Designing a helical minibinder against a sulfurtransferase

The site on this sulfurtransferase posed a mixed chemical problem. Its helices placed positively charged lysine and arginine side chains beside hydrophobic ones, while the neighboring loops presented aromatic rings and polar backbone. A binder had to cover the nonpolar surface while compensating any polar groups that it shielded from water.

Target sequence: MEVNGEIIELDNEGYLIEPNQWSREVAIDIATEENLELKDEHWIVLGLMRDFYNENGIAPDVRHIFKQLGVDLDISKKEAKAKLFSLFPYGYVQQACKISGMRRPRGWSTG

Starting binder: QSIFERMRDILVRAQTGTVEAILDAGEYLASLGAPDEVDDLVDDALIAYMHRHDGAMRRVNQEERRARAAQ

Predicted complex (target, then binder):
């Protein structure tokens, strides 16, 4: 895909090959392919994932997002888990990881 | 059968339903005691739910991309 004149390389499943090429514009383009409009709460989740990646060099496990979303929104654990599924109805890996510019998680989707 | 094994069995059954069913079962079980252990079991059930549905969603997304590209 091309964003702002830069070629952004995707793998055969649509994940970024290089997560450091990610930008908000890249995220919007990927989400548009998924027919998903990114709203404020989507950007909160994407930000948590990018912060984790920038600190740790790997994509966050979904359980990290369950916890941090509840903390950041000041809502219960149950509400945070429900909210994540409502924001990304086709799944954490297929939508949230892809839109946040993570490489394809190996242990998740090869199963 | 221990109480935690019963909790796990309840959550495994709920994971065949909806996300809300898993969450409701977890909230009920947490009210009976040991909320940290129940929370871990709820997360395991949600992850199993996602694995069960992931393959179908991947195929749908690929088919949509191929159809769009062919136009």
């Amino acid at each position: 895909m091309e964003v702002n004149g830069e070629i952004i390389e995707l793998d055969n499943e649509g994940y970024l090959i290089e997560p450091n090429q990610w930008s908000r514009e890249v995220a919007i383009d990927i989400a548009t392919e998924e027919n998903l409009e990114l709203k404020d709460e989507h950007w909160i989740v994407l930000g948590l994932m990018r912060d984790f990646y920038n600190e740790n060099g790997i994509a966050p496990d979904v359980r990290h997002i369950f916890k941090q979303l509840g903390v950041d929104l000041d809502i219960s654990k149950k509400e945070a888990k429900a909210k994540l599924f409502s924001l990304f109805p086709y799944g954490y890996v297929q939508q949230a990881c892809k839109i946040s510019g993570m490489r394809r998680p190996r242990g998740w989707s090869t199963g | 059968q221990s109480i935690f094994e019963r909790m796990r069995d309840i959550l495994v059954r709920a994971q065949t339903g909806t996300v809300e069913a898993i969450l409701d079962a977890g909230e009920y079980l947490a009210s009976l005691g040991a909320p940290d252990e129940v929370d871990d079991l709820v997360d395991d059930a949600l992850i199993a739910y996602m694995h069960r549905h992931d393959g179908a969603m991947r195929r749908v997304n690929q088919e949509e991309r191929r159809a769009r590209a062919a136009q």

All structures and outcomes here came from computational prediction, and none from an assay.

The starting binder had two helices. On the first, V19 lay against target F85, and L23 against target K78, K81 and A82. The second brought L46, I47 and M50 to the surface around target V62, F66 and F85, and acidic residues on both helices paired with target lysines. Each step introduced one or more mutations into the best design so far, called the reference, and was compared with it.

Step 1. D9→E/D39→E/D40→R left predicted affinity essentially unchanged. Binder E39, on the second helix, kept the aspartate's salt bridges to target K77 and K81 and also rested against K77. Binder positions 9 and 40 had no persistent target contact before or after. The flexible lysines appeared to accommodate either length of acidic side chain, and the starting design remained the reference.

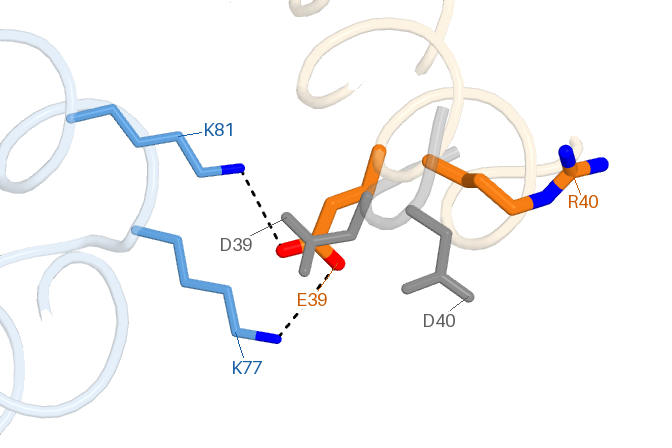
Binder D39→E/D40→R with target K77 and K81, showing old side chains in gray, new ones in orange and target residues in blue. Throughout, dashed lines are the polar contacts of just the one model drawn; the description keeps to bonds found in a majority of the models.

Step 2. With G17→A/E37→R/A56→E, the modelled interface improved greatly. None of these positions, 17 on the first helix or 37 and 56 on the second, engaged the target steadily in either design. The binder shifted, however, bringing its R8 onto target Y90 and its V12 onto target P89 and Y90, while its Y49 left target F85. The benefit plausibly came from this new placement, although the step could not assign it to any one mutation. All three were carried forward.

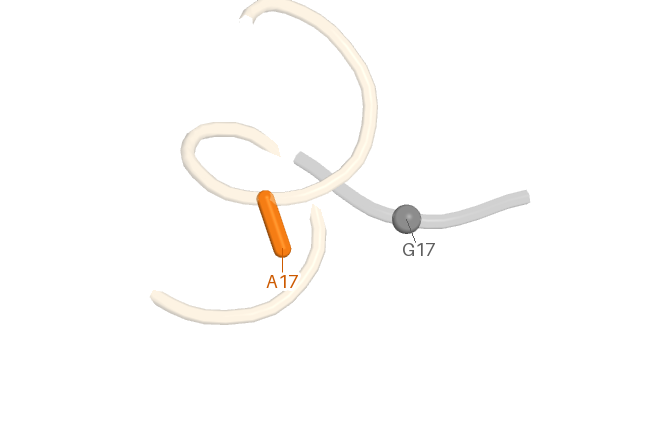
Binder G17→A, with the old binder superimposed on the new pose and no target residue near enough to draw.

Step 3. A14→I raised predicted affinity. Neither side chain at this first-helix position made a lasting target contact, but on the other helix binder R58 and R65 both settled against target E13. The larger hydrophobic residue may have adjusted packing within the binder, though no direct contact explained the gain. I14 became part of the reference.

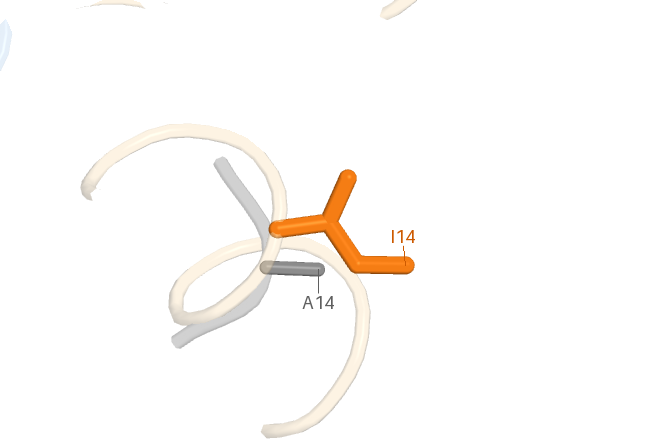
Binder A14→I, with no target residue close enough to be shown.

Step 4. D54→N was predicted to destabilize the complex severely. On the second helix, binder D54 had fitted against target G91 and V93 and hydrogen-bonded to the V93 backbone. Asparagine only grazed target V93 and Q94, and binder R8 and V12 lost their hold on the same loop. The two side chains are similar in size, so the loss suggested a need for the charged carboxylate, a strong acceptor for backbone NH groups. D54 was retained.

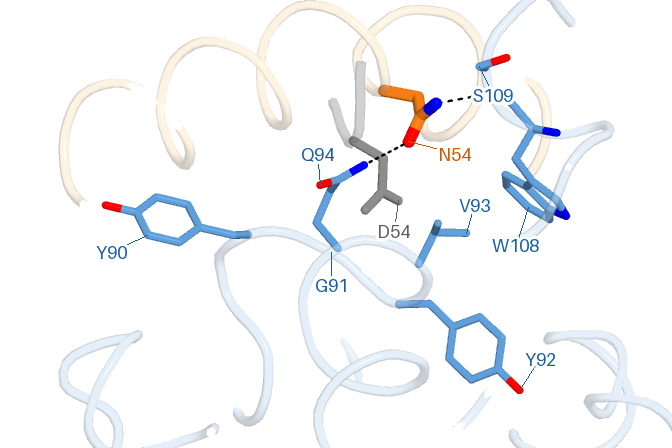
Binder D54→N beside target Y90, G91, Y92, V93, Q94, W108 and S109.

Step 5. After L46→F, predicted affinity fell sharply. The leucine, on the binder's second helix, had sat among target F66, K81 and F85. Phenylalanine still reached F66 and K81 but missed F85, and a new salt bridge from binder D43 to target K77 did not compensate. A larger, flat ring probably fitted this space less well than a branched aliphatic chain. The mutation was discarded.

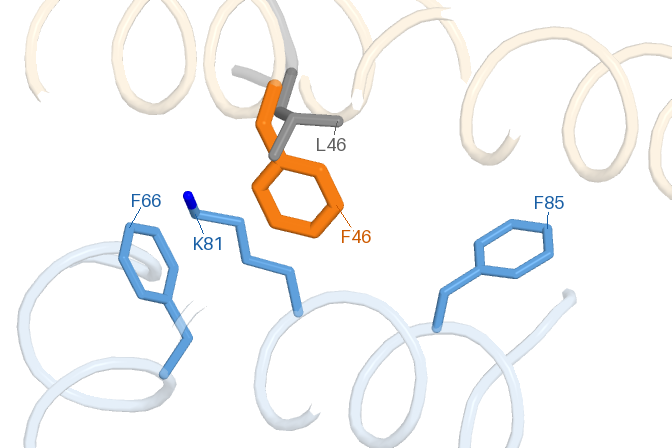
Binder L46→F among target F66, K81 and F85.

Step 6. D44→L greatly reduced predicted binding. Binder D44, on the second helix, had formed a salt bridge with target R63, which leucine scarcely reached and could offer no opposing charge. Farther away, binder Q15 and H53 lost their hydrogen bonds to the backbone of target P89, and Q15 also left target F85. The charge pair may therefore have helped seat the whole binder. The reference kept D44.

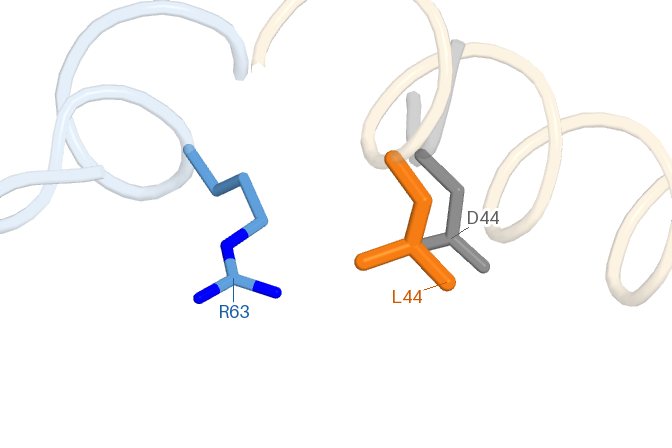
Binder D44→L next to target R63.

Step 7. I10→T was predicted to stabilize the complex. This mutation put a smaller, polar side chain on the first helix, at a position where neither residue touched the target consistently. No contacts were clearly gained or lost elsewhere, so the interface offered no explanation. T10 was carried into the new reference.

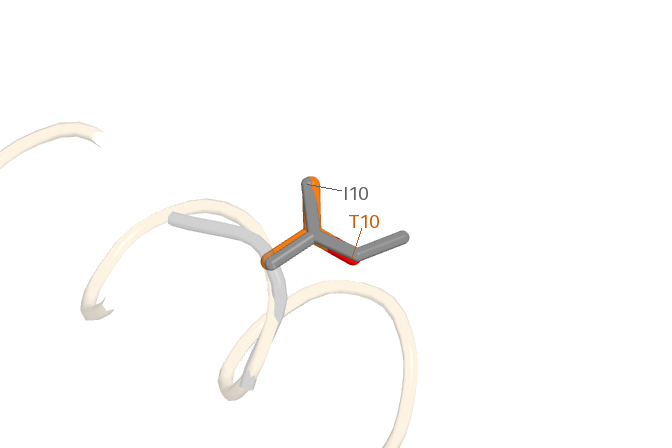
Binder I10→T, with no target residue within drawing distance.

Step 8. With D43→V, the modelled interface deteriorated badly. Binder D43 had projected from the second helix to form a salt bridge with target K81, whereas the valine variant could not be placed on the target with confidence. Loss of the charge pair was a likely cause, and valine's modest helix-forming tendency may have contributed. The reference stood.

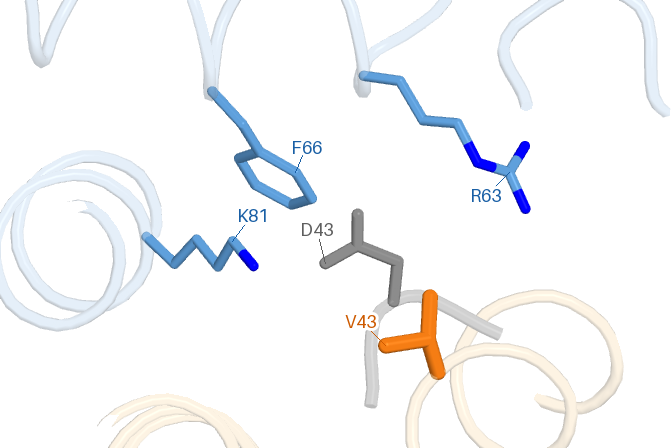
Binder D43→V, with the variant overlaid on the earlier design's pose beside target R63, F66 and K81.

Step 9. D54→T caused a large fall in predicted affinity. In the current reference, binder D54 lay against target G91, V93 and Q94 and hydrogen-bonded to the backbone of Y92, V93 and Q94. Threonine merely brushed target Y90, G91 and Q94. Hydrophobic contacts also lapsed, between binder L46 and target F85 and between binder M50 and target V62. A neutral hydroxyl apparently could not replace a carboxylate shared among neighboring backbone groups, and the mutation was dropped.

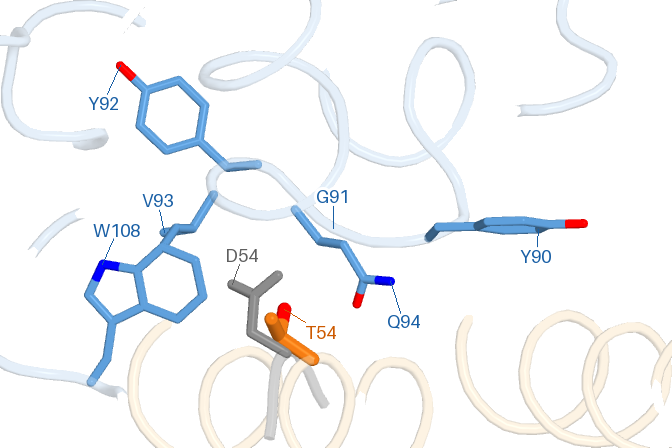
Binder D54→T with target Y90, G91, Y92, V93, Q94 and W108.

Step 10. A17→G, a return to the starting residue, strongly reduced predicted binding. Neither residue had a steady target partner, yet the pose moved: binder R8 and V12 came off the target's P89–Y90 segment, and binder Y49 returned to target F85. This reversed the contact changes of step 2 with R37 and E56 still present, identifying binder A17 as important to that placement. Alanine restricts the backbone and favors a helix more than glycine does, which may have kept the first helix aligned with the loop. A17 stayed.

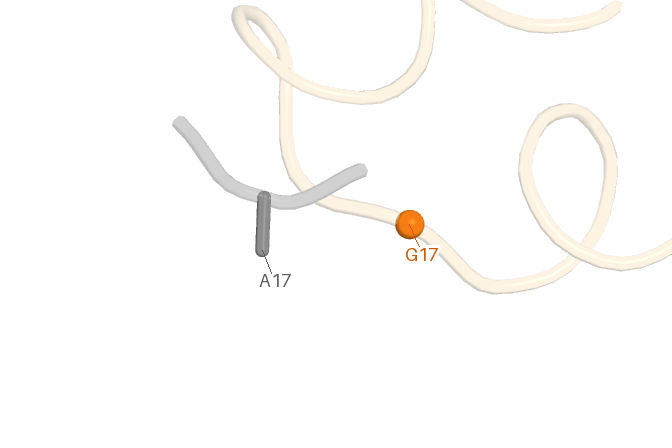
Binder A17→G, with the old binder fitted onto the new pose and no target residue near enough to appear.

Step 11. V19→I made no appreciable difference to predicted affinity. Both side chains reached from the first helix to target F85, although binder L46 lost its contact with that ring in the variant. The position seemed to tolerate an extra carbon without profiting from it, so the reference kept valine.

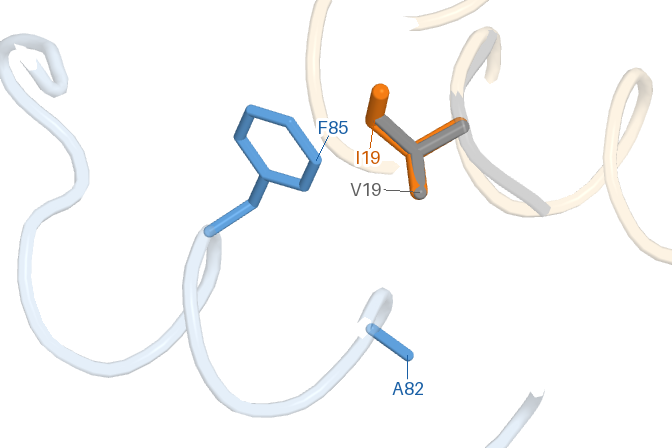
Binder V19→I near target A82 and F85.

Step 12. L46→H made the modelled interface much worse. Leucine had touched target K81 and F85, while histidine held only K81. Binder V19 also separated from target F85, and binder L23 from target K81. Because step 11 had lost the leucine's contact with F85 at no evident cost, that loss alone was an unlikely explanation. Together with step 5, the result suggested that a rigid ring, whether polar or nonpolar, fitted poorly here. L46 was retained.

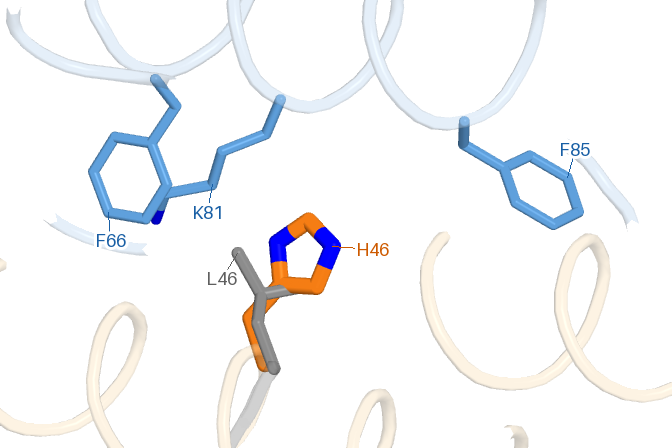
Binder L46→H with target F66, K81 and F85.

Step 13. Following R8→S, predicted affinity dropped steeply. Binder R8, on the first helix, had rested on target Y90, and the serine variant yielded no reliable binding arrangement. Arginine can lay its long chain and flat, charged end across an aromatic ring, and serine was probably too short to offer anything comparable. The mutation was not kept.

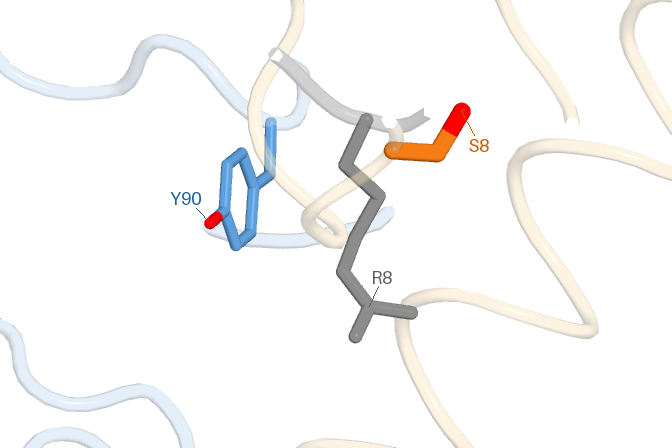
Binder R8→S and target Y90, with the variant superimposed on the earlier design's pose.

Step 14. R8→I/D54→I/R65→N was predicted to destabilize the complex greatly. In the reference, binder R8 met target Y90, binder D54 bonded to the target backbone from Y92 to Q94, and binder R65 only skimmed target N12 and E13. The variant's position was too uncertain for new contacts to be assigned. Earlier single mutations made the loss of R8 and D54 plausible causes, but the three effects could not be separated. None was carried forward.

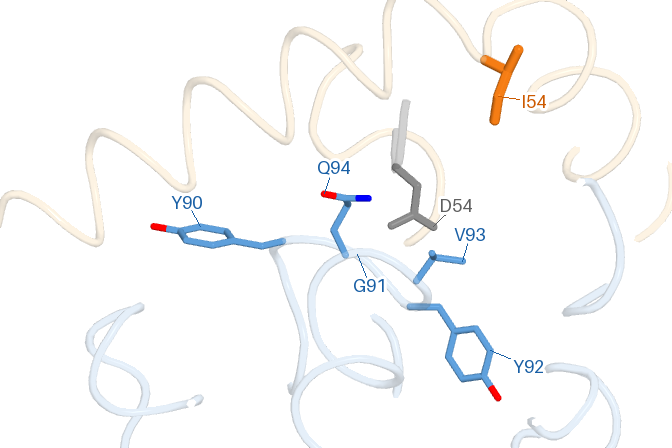
Binder D54→I, with the variant placed on the earlier design's pose beside target Y90, G91, Y92, V93 and Q94.

Step 15. D54→N, now in a reference containing T10, lowered predicted affinity by a wide margin. Asparagine stayed against target Q94 but made none of the aspartate's backbone hydrogen bonds. Binder D39 gained a salt bridge to target K81, and binder R58 no longer sat close to the like-charged target R104, but these changes did not offset the loss. As in step 4, the loop seemed to require more than a side chain of matching size. The reference was unchanged.

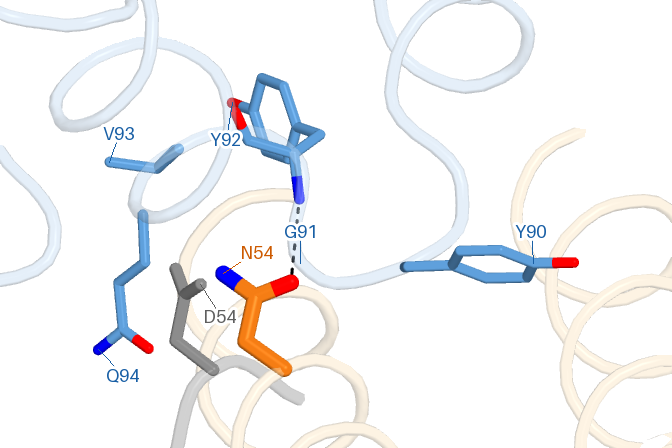
Binder D54→N alongside target Y90, G91, Y92, V93 and Q94.

Step 16. With I47→Q, predicted binding was much reduced. The isoleucine, on the second helix, had nestled against target V62, R63 and G111. Glutamine kept V62 and formed a hydrogen bond to R63, but gave up the packing against R63 and G111, while binder D54 lost its bond to the backbone of target Q94. The new polar interaction apparently counted for less than the branched hydrophobic fit, and I47 was kept.

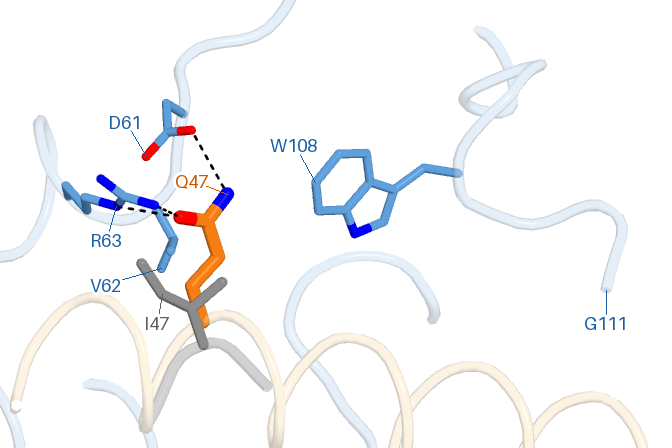
Binder I47→Q amid target D61, V62, R63, W108 and G111.

The best design overall was the reference established in step 7, carrying I10→T/A14→I/G17→A/E37→R/A56→E. Its interface was modelled with confidence, and its predicted binding was far better than that of the start.

Final binder: QSIFERMRDTLVRIQTATVEAILDAGEYLASLGAPDRVDDLVDDALIAYMHRHDGEMRRVNQEERRARAAQ

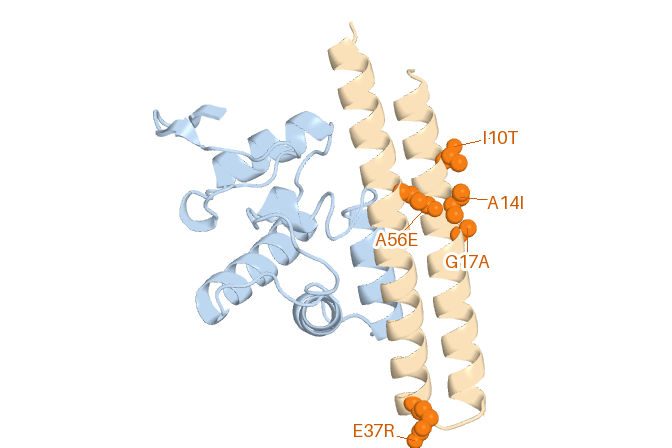
The whole final complex, with the target in pale blue, the binder in pale orange and side chains that differ from the start as orange spheres.

For this target, the predictions favored a binder that engaged both the loop and the helical surface. At the loop, they favored aspartate at binder position 54 for the backbone of target Y92 to Q94, and arginine at position 8 against target Y90, accompanied by contacts from binder V12, Q15 and H53. At the helices, they favored branched aliphatic residues at binder positions 46 and 47, with valine or isoleucine at 19. Binder D43 and D44 supplied the preferred negative charges opposite target K81 and R63. Binder D24, E27 and D39 made further salt bridges, though their importance was not tested individually. Away from direct contact, binder A17, I14 and T10 each helped, with A17 apparently supporting the pose.

The changes to avoid, by the same predictions, were neutral replacements for binder D54, even asparagine, and hydrophobic replacements for D43 or D44. Rings at binder position 46, glutamine at 47, serine at 8 and glycine at 17 were also strongly disfavored.